Trp135 is the most distinctive residue on this face of the target, a GbsR/MarR family transcriptional regulator from Mycobacterium sp. Its broad aromatic side chain sits on a helix among greasy neighbors such as Leu96, Val132, Phe133 and Leu136, with charged Arg99, Asp128 and Glu144 close by.

Target sequence: MGREDFRHAWAARAGNYFADTFGLAPITARLLAWLMICEPAEQSGSDLAAALGVSRASITSSLGLTQAARLVGRRSRPGDRTVYYVIDDGAWHSVLRRRITAMATFVEIADEAIDLLADDPSVRRIRDARDVFAWLGSLTDAPELQHPPKDSQK

The binder is a small helical protein of 66 residues. In the starting design, helix 1 supplied most of the contacts: Leu11 lay against the target's Trp135, Phe14 sat among nonpolar residues, and Asp17 formed a salt bridge with Arg99. Helix 3 added Lys52 and Gln56 beside Trp135, and Arg63 paired with Glu144.

Starting binder: SSSSSFEKRVLVDFLFDLLMVLAASDGDESEDAEAFRRAKELARNGTIEELKRFIQEVLRILRRRQ

Modelled complex:
């Protein structure tokens, strides 16, 4: 298998893993995986559409969402109108922060049910789930989880 | 119990999120490789308490790299 064929196969496999493990939308997960392995590391929107086998409209929507989520960064070059994309330096911190926020939201939702339904048999199931999320939340004040490394190179 | 499978899944998912942050930090590659190996083993055969303990260990490694 040639290098380029391997990059595509790897990105498909890694993208499936990211979607399943990190709860990313499939196209977001594929986009992130491709940006991890592609050469050159900077890719145009046309490059990404071709690499993922999707329409330009689909890739444009995904790029907007991933930039807003701090997963993908933009690069511009002097005298070049083309916008290039790269994996954001803090992408994995952003993935982790999103999970921490989602866990905190569930704790709030769970507490509402626990307060209202006090003696209902379902409270135990809800509390069991709530407690693991709350425990993980208690660990995540650490500064290393709040900020990406400044000089992350890969 | 009814929630133990769910709890383990949550801990494993969080652990791998954390390991991606570890891999992105400027640290010892062999330490990172060992952490991923242990995480895979714990995901398959680990207890809730082992997972919690290892999550805290990975956080200590990240703190040290600051």

The structures here are models, and whether each change helped or hurt binding was likewise predicted by computation, never confirmed by measurement.

## Asp13Tyr/Ala24Ile

Introduced into this binder, Asp13Tyr/Ala24Ile was predicted to be a severe setback for binding. Both positions are on helix 1, and both had been marginal: Asp13 grazed the target's Thr21 and Arg99, while Ala24 just reached Trp92. The mutant's modelled placement was not trustworthy, so its new contacts cannot be read. Two larger side chains may have been too bulky for the edge of the site, but the pair was not separated. The starting design remained the best design so far.

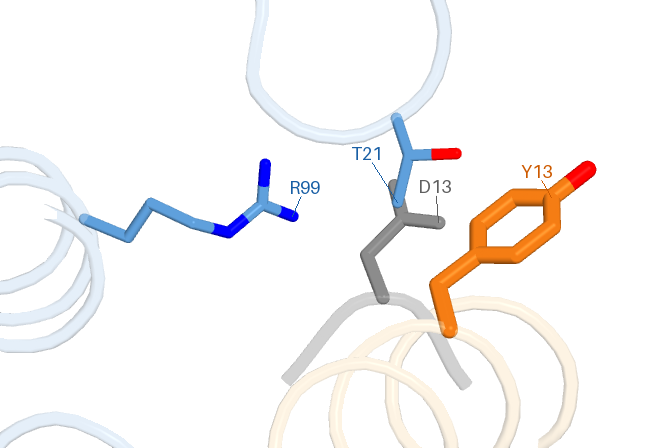
Close-up of Asp13Tyr, with the old side chain in gray, the new one in orange, and the target's Thr21 and Arg99 in blue. These views use one predicted model apiece and draw its polar contacts as dashes; a bond that most other predictions lack is treated as absent in the text.

## Asp17Asn/Arg38Lys

With Asp17Asn/Arg38Lys applied, contact with the target was predicted to strengthen. Asp17, on helix 1, had touched the target's Phe22 and Leu96 and held a salt bridge with Arg99. Asn17 kept the first two contacts and gave up the salt bridge. Residue 38, on helix 2, had no steady target contact before or after. The neutral amide may suit these largely nonpolar surroundings better than a full charge, though this mutant alone could not assign the credit. Both substitutions were carried forward.

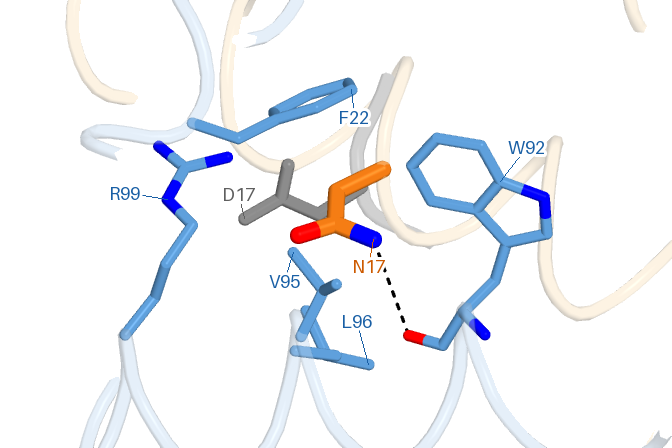
Close-up of Asp17Asn with the target's Phe22, Trp92, Val95, Leu96 and Arg99.

## Phe6Leu/Leu11Tyr

For mutant Phe6Leu/Leu11Tyr, target binding was predicted to be about preserved. Phe6, near the start of helix 1, had rested on the target's Ala129 and Phe133; Leu6 held no steady contact. One helical stretch further on, Tyr11 kept all three of Leu11's partners, Val132, Trp135 and Leu136. An aromatic ring can lie against Trp135 much as a leucine can, which may have offset the loss at position 6. The substitutions were not kept.

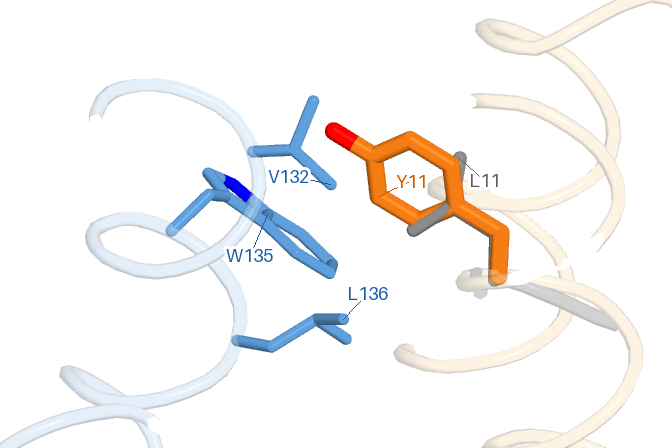
Close-up of Leu11Tyr with the target's Val132, Trp135 and Leu136.

## Leu59Trp

With Leu59Trp made, recognition of the target was predicted to deteriorate badly. Leu59, on helix 3, had nestled against the target's Leu139, Glu144 and Leu145. Trp59 abandoned all three for Leu96, Ile100 and Thr140, and the whole binder shifted. Phe6 lost Phe133, Asp13 lost Thr21, and Phe14 traded Leu96 for Met103. Because this was a single substitution, the predicted loss belongs to it; the likeliest reason is that the large indole did not fit where leucine had. Leu59 stayed.

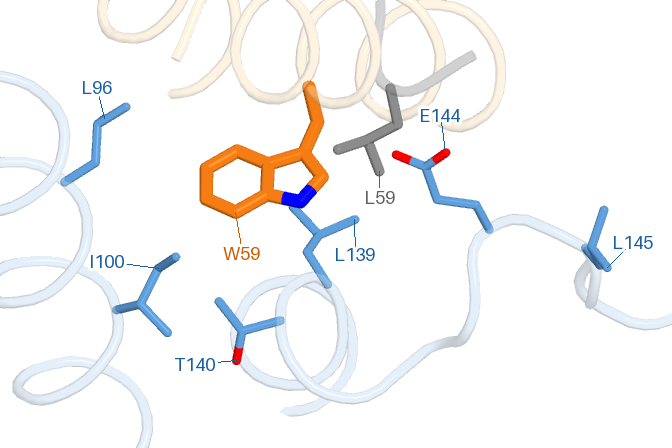
Close-up of Leu59Trp with the target's Leu96, Ile100, Leu139, Thr140, Glu144 and Leu145.

## Ser3Asn

Introduced into this binder, Ser3Asn was predicted to be a roughly neutral change for binding. Position 3, at the beginning of helix 1, met the target's Asp128 through a hydrogen bond and close packing. Asn3 did exactly the same. Both side chains are polar and uncharged, so one probably substituted for the other at little cost or gain. The best design so far kept Ser3.

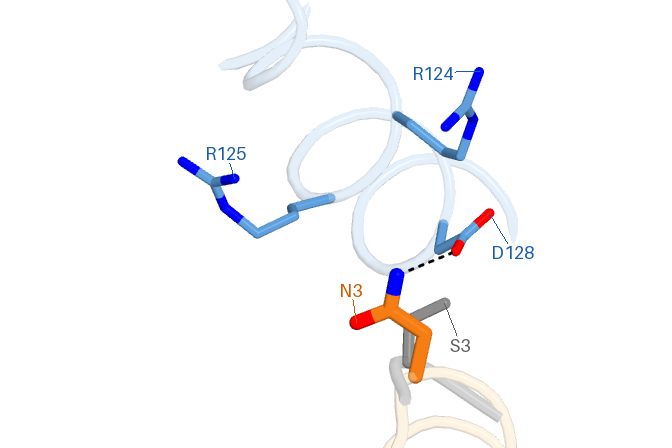
Close-up of Ser3Asn with the target's Arg124, Arg125 and Asp128.

## Val21Phe/Leu62Val

With Val21Phe/Leu62Val applied, contact with the target was predicted to persist nearly unchanged. Val21, toward the end of helix 1, had touched the target's Trp92 and Leu96. Phe21 reached His93, Leu96, Leu145 and Pro149 but let go of Trp92. On helix 3, Val62 kept Leu62's contact with Glu144. The wider reach of the phenylalanine may have been balanced by the lost Trp92 contact and by changes around Phe14, which exchanged Ile100 and Leu139 for Arg99 and Met103. Neither substitution was adopted.

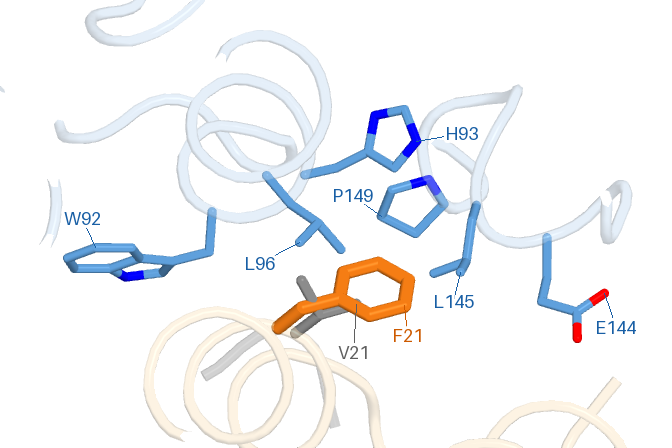
Close-up of Val21Phe with the target's Trp92, His93, Leu96, Glu144, Leu145 and Pro149.

## Phe14Trp/Asn17Met

For mutant Phe14Trp/Asn17Met, target binding was predicted to be greatly diminished. These neighbors on helix 1 face the heart of the site. Phe14 had been surrounded by the target's Leu96, Ile100, Leu136 and Leu139, and Asn17 had touched Phe22 and Leu96. The model gave no reliable position for the mutant, so neither new side chain can be assigned contacts. Added bulk at a crowded spot is a plausible cause, but the two effects remain tangled. Phe14 and Asn17 were retained.

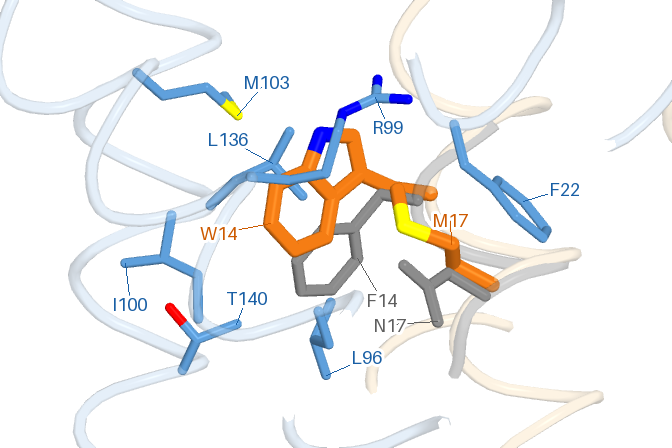
Close-up of Phe14Trp/Asn17Met with the target's Phe22, Leu96, Arg99, Ile100, Met103, Leu136 and Thr140.

## Ser3Leu/Leu11Met

With Ser3Leu/Leu11Met made, recognition of the target was predicted to continue essentially unaltered. Leu3 lost the hydrogen bond to the target's Asp128 but lay against both Arg125 and Asp128. Met11 kept Leu11's contacts with Val132, Trp135 and Leu136. Methionine and leucine are both flexible, nonpolar side chains of similar size, which fits the even result at position 11. The best design so far was unchanged.

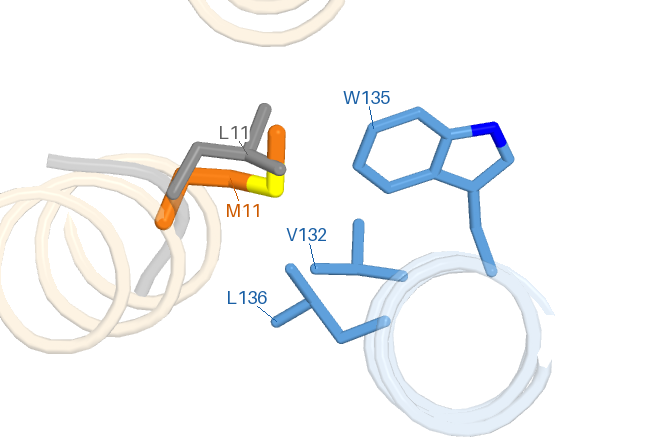
Close-up of Leu11Met with the target's Val132, Trp135 and Leu136.

## Asn17Asp

Introduced into this binder, Asn17Asp was predicted to be a setback for binding. It restored the starting residue while leaving Lys38 in place. The salt bridge with the target's Arg99 returned, yet Phe22 dropped out of contact, as did Thr21 from nearby Asp13. This isolated the position: asparagine was favored over aspartate here, even without the ion pair. Perhaps the charge cost more to bury than the salt bridge repaid. Asn17 stayed.

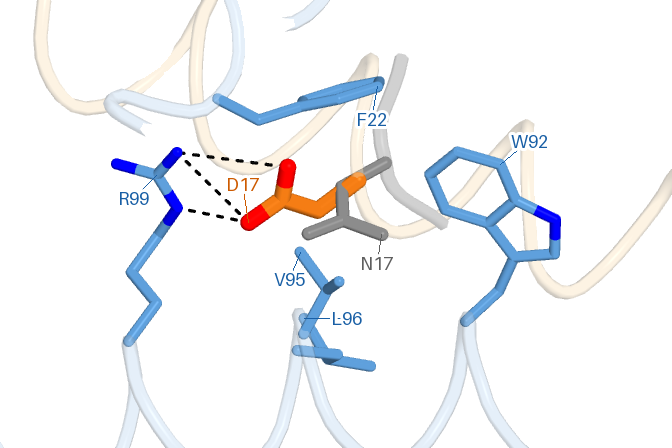
Close-up of Asn17Asp with the target's Phe22, Trp92, Val95, Leu96 and Arg99.

## Ser3Ala/Val21Leu

With Ser3Ala/Val21Leu applied, contact with the target was predicted to weaken. Ala3 has no polar group on its side chain, and the contacts with the target's Asp128, hydrogen bond included, disappeared. At position 21, leucine kept Trp92 and gained His93 but lost Leu96. Either change could have contributed, and the mutant cannot say which mattered more. Ser3 and Val21 were kept.

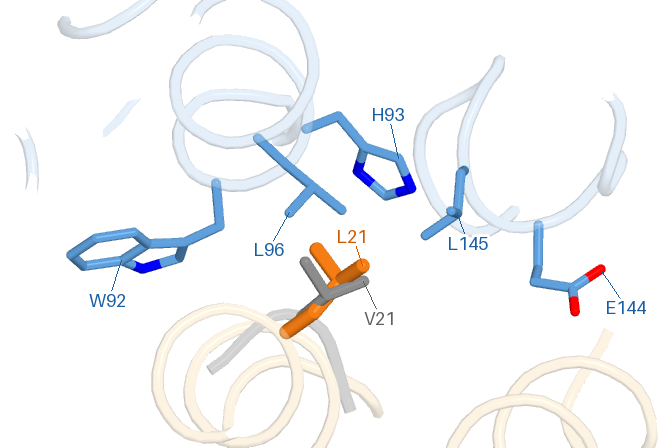
Close-up of Val21Leu with the target's Trp92, His93, Leu96, Glu144 and Leu145.

## Phe14Leu/Gln56Glu

For mutant Phe14Leu/Gln56Glu, target binding was predicted to be sharply diminished. Leu14 kept the target's Leu136 and picked up Met103, but lost Leu96, Ile100 and Leu139. On helix 3, Glu56 still lay against Trp135, as Gln56 had. The smaller side chain at position 14 filled less of the nonpolar pocket, and a negative charge beside Trp135 may also have hurt; the two were not tested apart. Neither was carried forward.

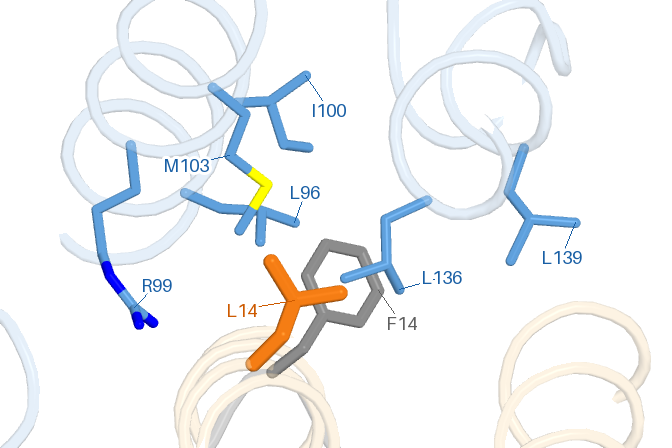
Close-up of Phe14Leu with the target's Leu96, Arg99, Ile100, Met103, Leu136 and Leu139.

## Glu7Asn/Asn17Trp

With Glu7Asn/Asn17Trp made, recognition of the target was predicted to deteriorate markedly. Glu7, on helix 1, had touched the target's Val132, and Asn17 had held Phe22 and Leu96. The modelled complex was too uncertain to show what replaced those contacts. A bulky tryptophan in place of compact asparagine is the more obvious suspect, though Glu7Asn cannot be cleared. The best design so far stood.

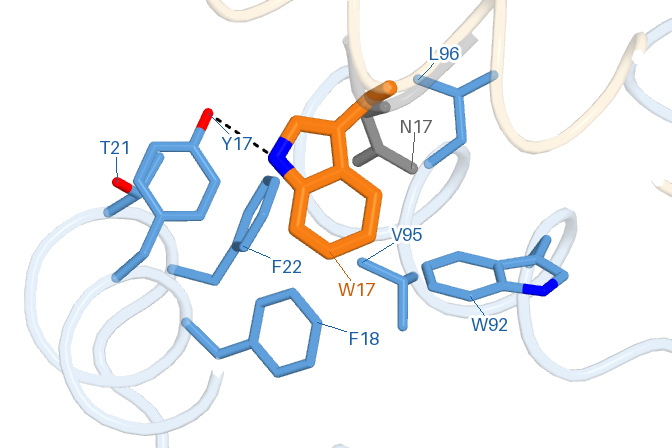
Close-up of Asn17Trp with the target's Tyr17, Phe18, Thr21, Phe22, Trp92, Val95 and Leu96.

## Glu7Leu

Introduced into this binder, Glu7Leu was predicted to be an improvement for binding. Glu7 had met only the target's Val132; Leu7 covered Asp128, Ala129 and Val132. Phe6 lost Ala129 and Val10 lost Val132, so some contacts changed hands. A nonpolar side chain probably suits Ala129 and Val132 better, and removing a negative charge near Asp128 may also have helped. As a lone substitution, it earned the predicted gain itself and joined the best design so far.

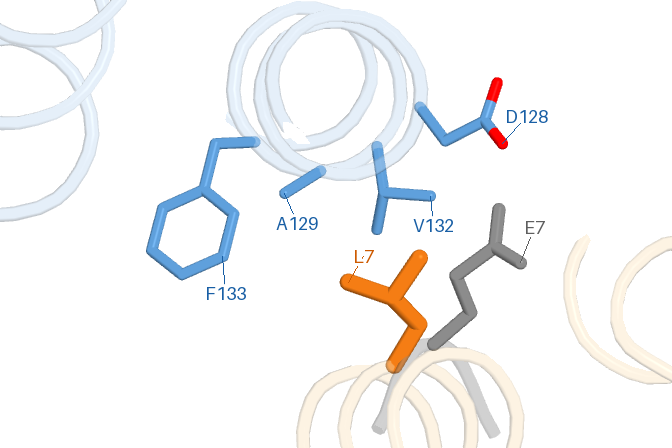
Close-up of Glu7Leu with the target's Asp128, Ala129, Val132 and Phe133.

## Val10Ala/Phe14Val

With Val10Ala/Phe14Val applied, contact with the target was predicted to hold about steady. Ala10 only grazed Met103, Phe133 and Leu136, where Val10 had rested on Phe133. Val14 kept Ile100, Met103 and Leu136 but lost Leu96 and Leu139. Elsewhere, Asp13 gained a salt bridge with Arg99 and Leu18 reached Leu96, which might have compensated. Given how much contact was lost, the even outcome is not fully explained. Val10 and Phe14 remained.

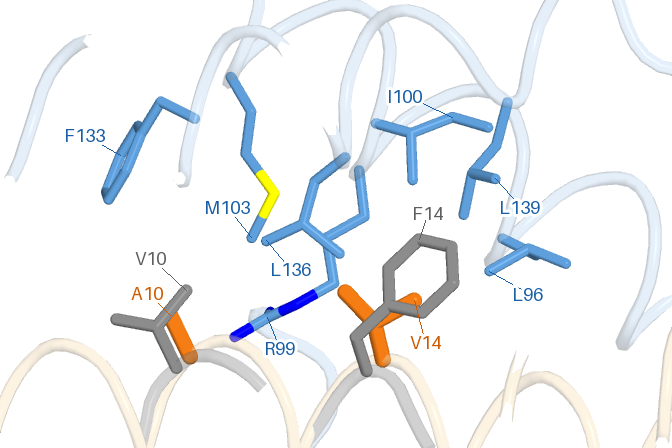
Close-up of Val10Ala/Phe14Val with the target's Leu96, Arg99, Ile100, Met103, Phe133, Leu136 and Leu139.

## Leu62Gly/Arg63Trp

For mutant Leu62Gly/Arg63Trp, target binding was predicted to be severely diminished. Both residues lie near the end of helix 3, and both had contacted the target's Glu144. No dependable pose emerged for the mutant. Glycine removes a side chain and loosens a helix, while tryptophan removes a positive charge facing an acidic residue; either could account for the loss. Leu62 and Arg63 were kept.

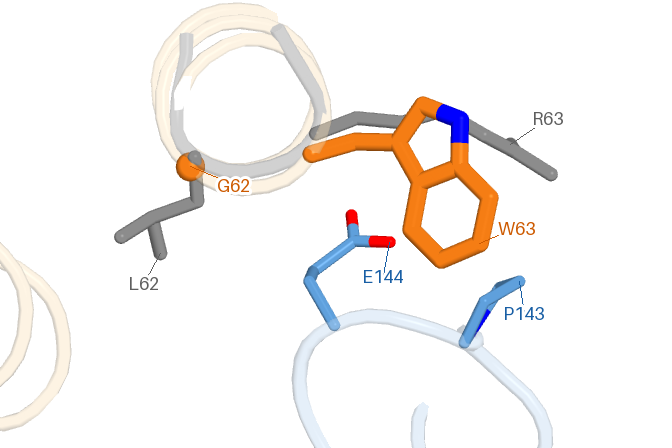
Close-up of Leu62Gly/Arg63Trp, laid onto the earlier design's pose, with the target's Pro143 and Glu144.

## Val21Ile/Gln56Leu

With Val21Ile/Gln56Leu made, recognition of the target was predicted to improve. Ile21 kept Trp92 and His93 and added Leu96. Leu56 stayed against Trp135, as Gln56 had, but with a fully nonpolar side chain. Slightly more greasy surface at both places is a reasonable explanation, although the gain cannot be divided between them. Both substitutions entered the best design so far.

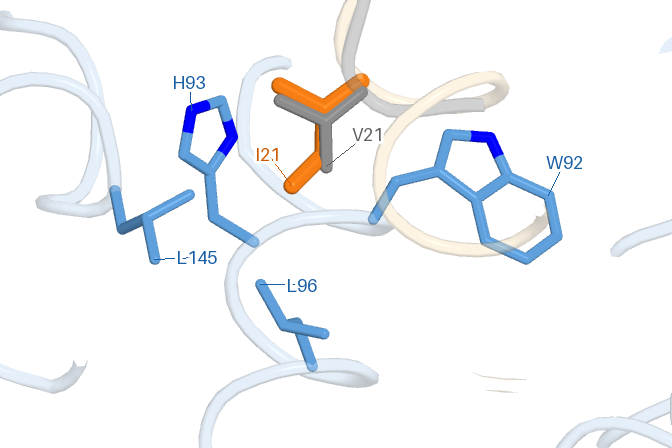
Close-up of Val21Ile with the target's Trp92, His93, Leu96 and Leu145.

## Asp32Ala

Introduced into this binder, Asp32Ala was predicted to be a near-neutral change for binding. Position 32 is on helix 2, away from the target, and neither side chain made steady contact with it. That distance probably explains the result. Asp32 was retained.

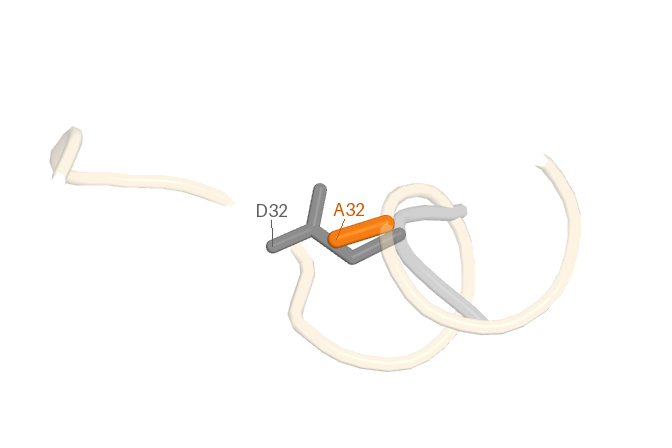
Close-up of Asp32Ala, where no target residue is near enough to be drawn.

## The overall best

The best design overall carried Glu7Leu, Asp17Asn, Val21Ile, Arg38Lys and Gln56Leu, and was predicted to bind far better than the starting design.

Final binder: SSSSSFLKRVLVDFLFNLLMILAASDGDESEDAEAFRKAKELARNGTIEELKRFILEVLRILRRRQ

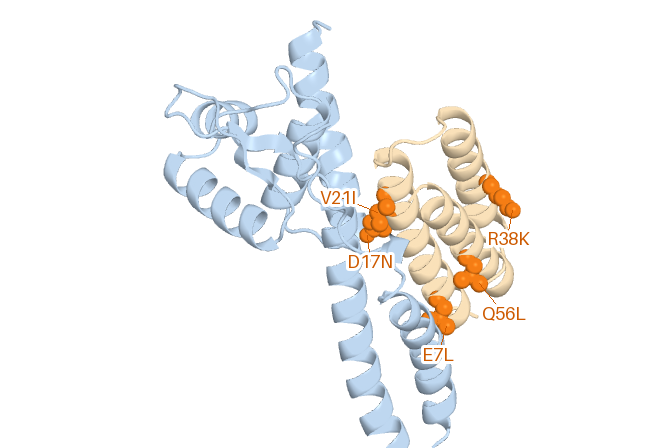
The whole final complex, with the target in pale blue, the binder in pale orange, and the side chains that differ from the start as orange spheres.

## What this target wants from a binder

The predictions favor a nonpolar helix 1 laid along the target's helices. Position 7 favored leucine, against Ala129 and Val132. Position 11 accepted leucine, methionine or tyrosine beside Trp135, though the latter two were tried only in pairs. Phe14 filled the central pocket with the most contacts; tryptophan and leucine there came with large predicted losses, valine with none, always alongside another change.

Position 17 favored a small, neutral, polar side chain. In the final model, Asn17 also hydrogen-bonds through its side chain to the backbone of Trp92 and Leu96. Aspartate was worse despite its salt bridge with Arg99, and the mutants carrying methionine or tryptophan fared far worse. Position 21 appeared to suit isoleucine, which touched Trp92, His93 and Leu96, but its gain was shared with Gln56Leu.

On helix 3, the predictions favor leucine at 59 and a nonpolar residue at 56 against Trp135, the latter with that same doubt. Keeping Arg63 opposite Glu144 looks prudent. At position 3, a polar residue can hydrogen-bond to Asp128, but leucine was also tolerated in a pair.

The things to avoid are oversized side chains at tight positions, tryptophan at 59 most clearly, and the assumption that a new salt bridge must outweigh a good neutral fit.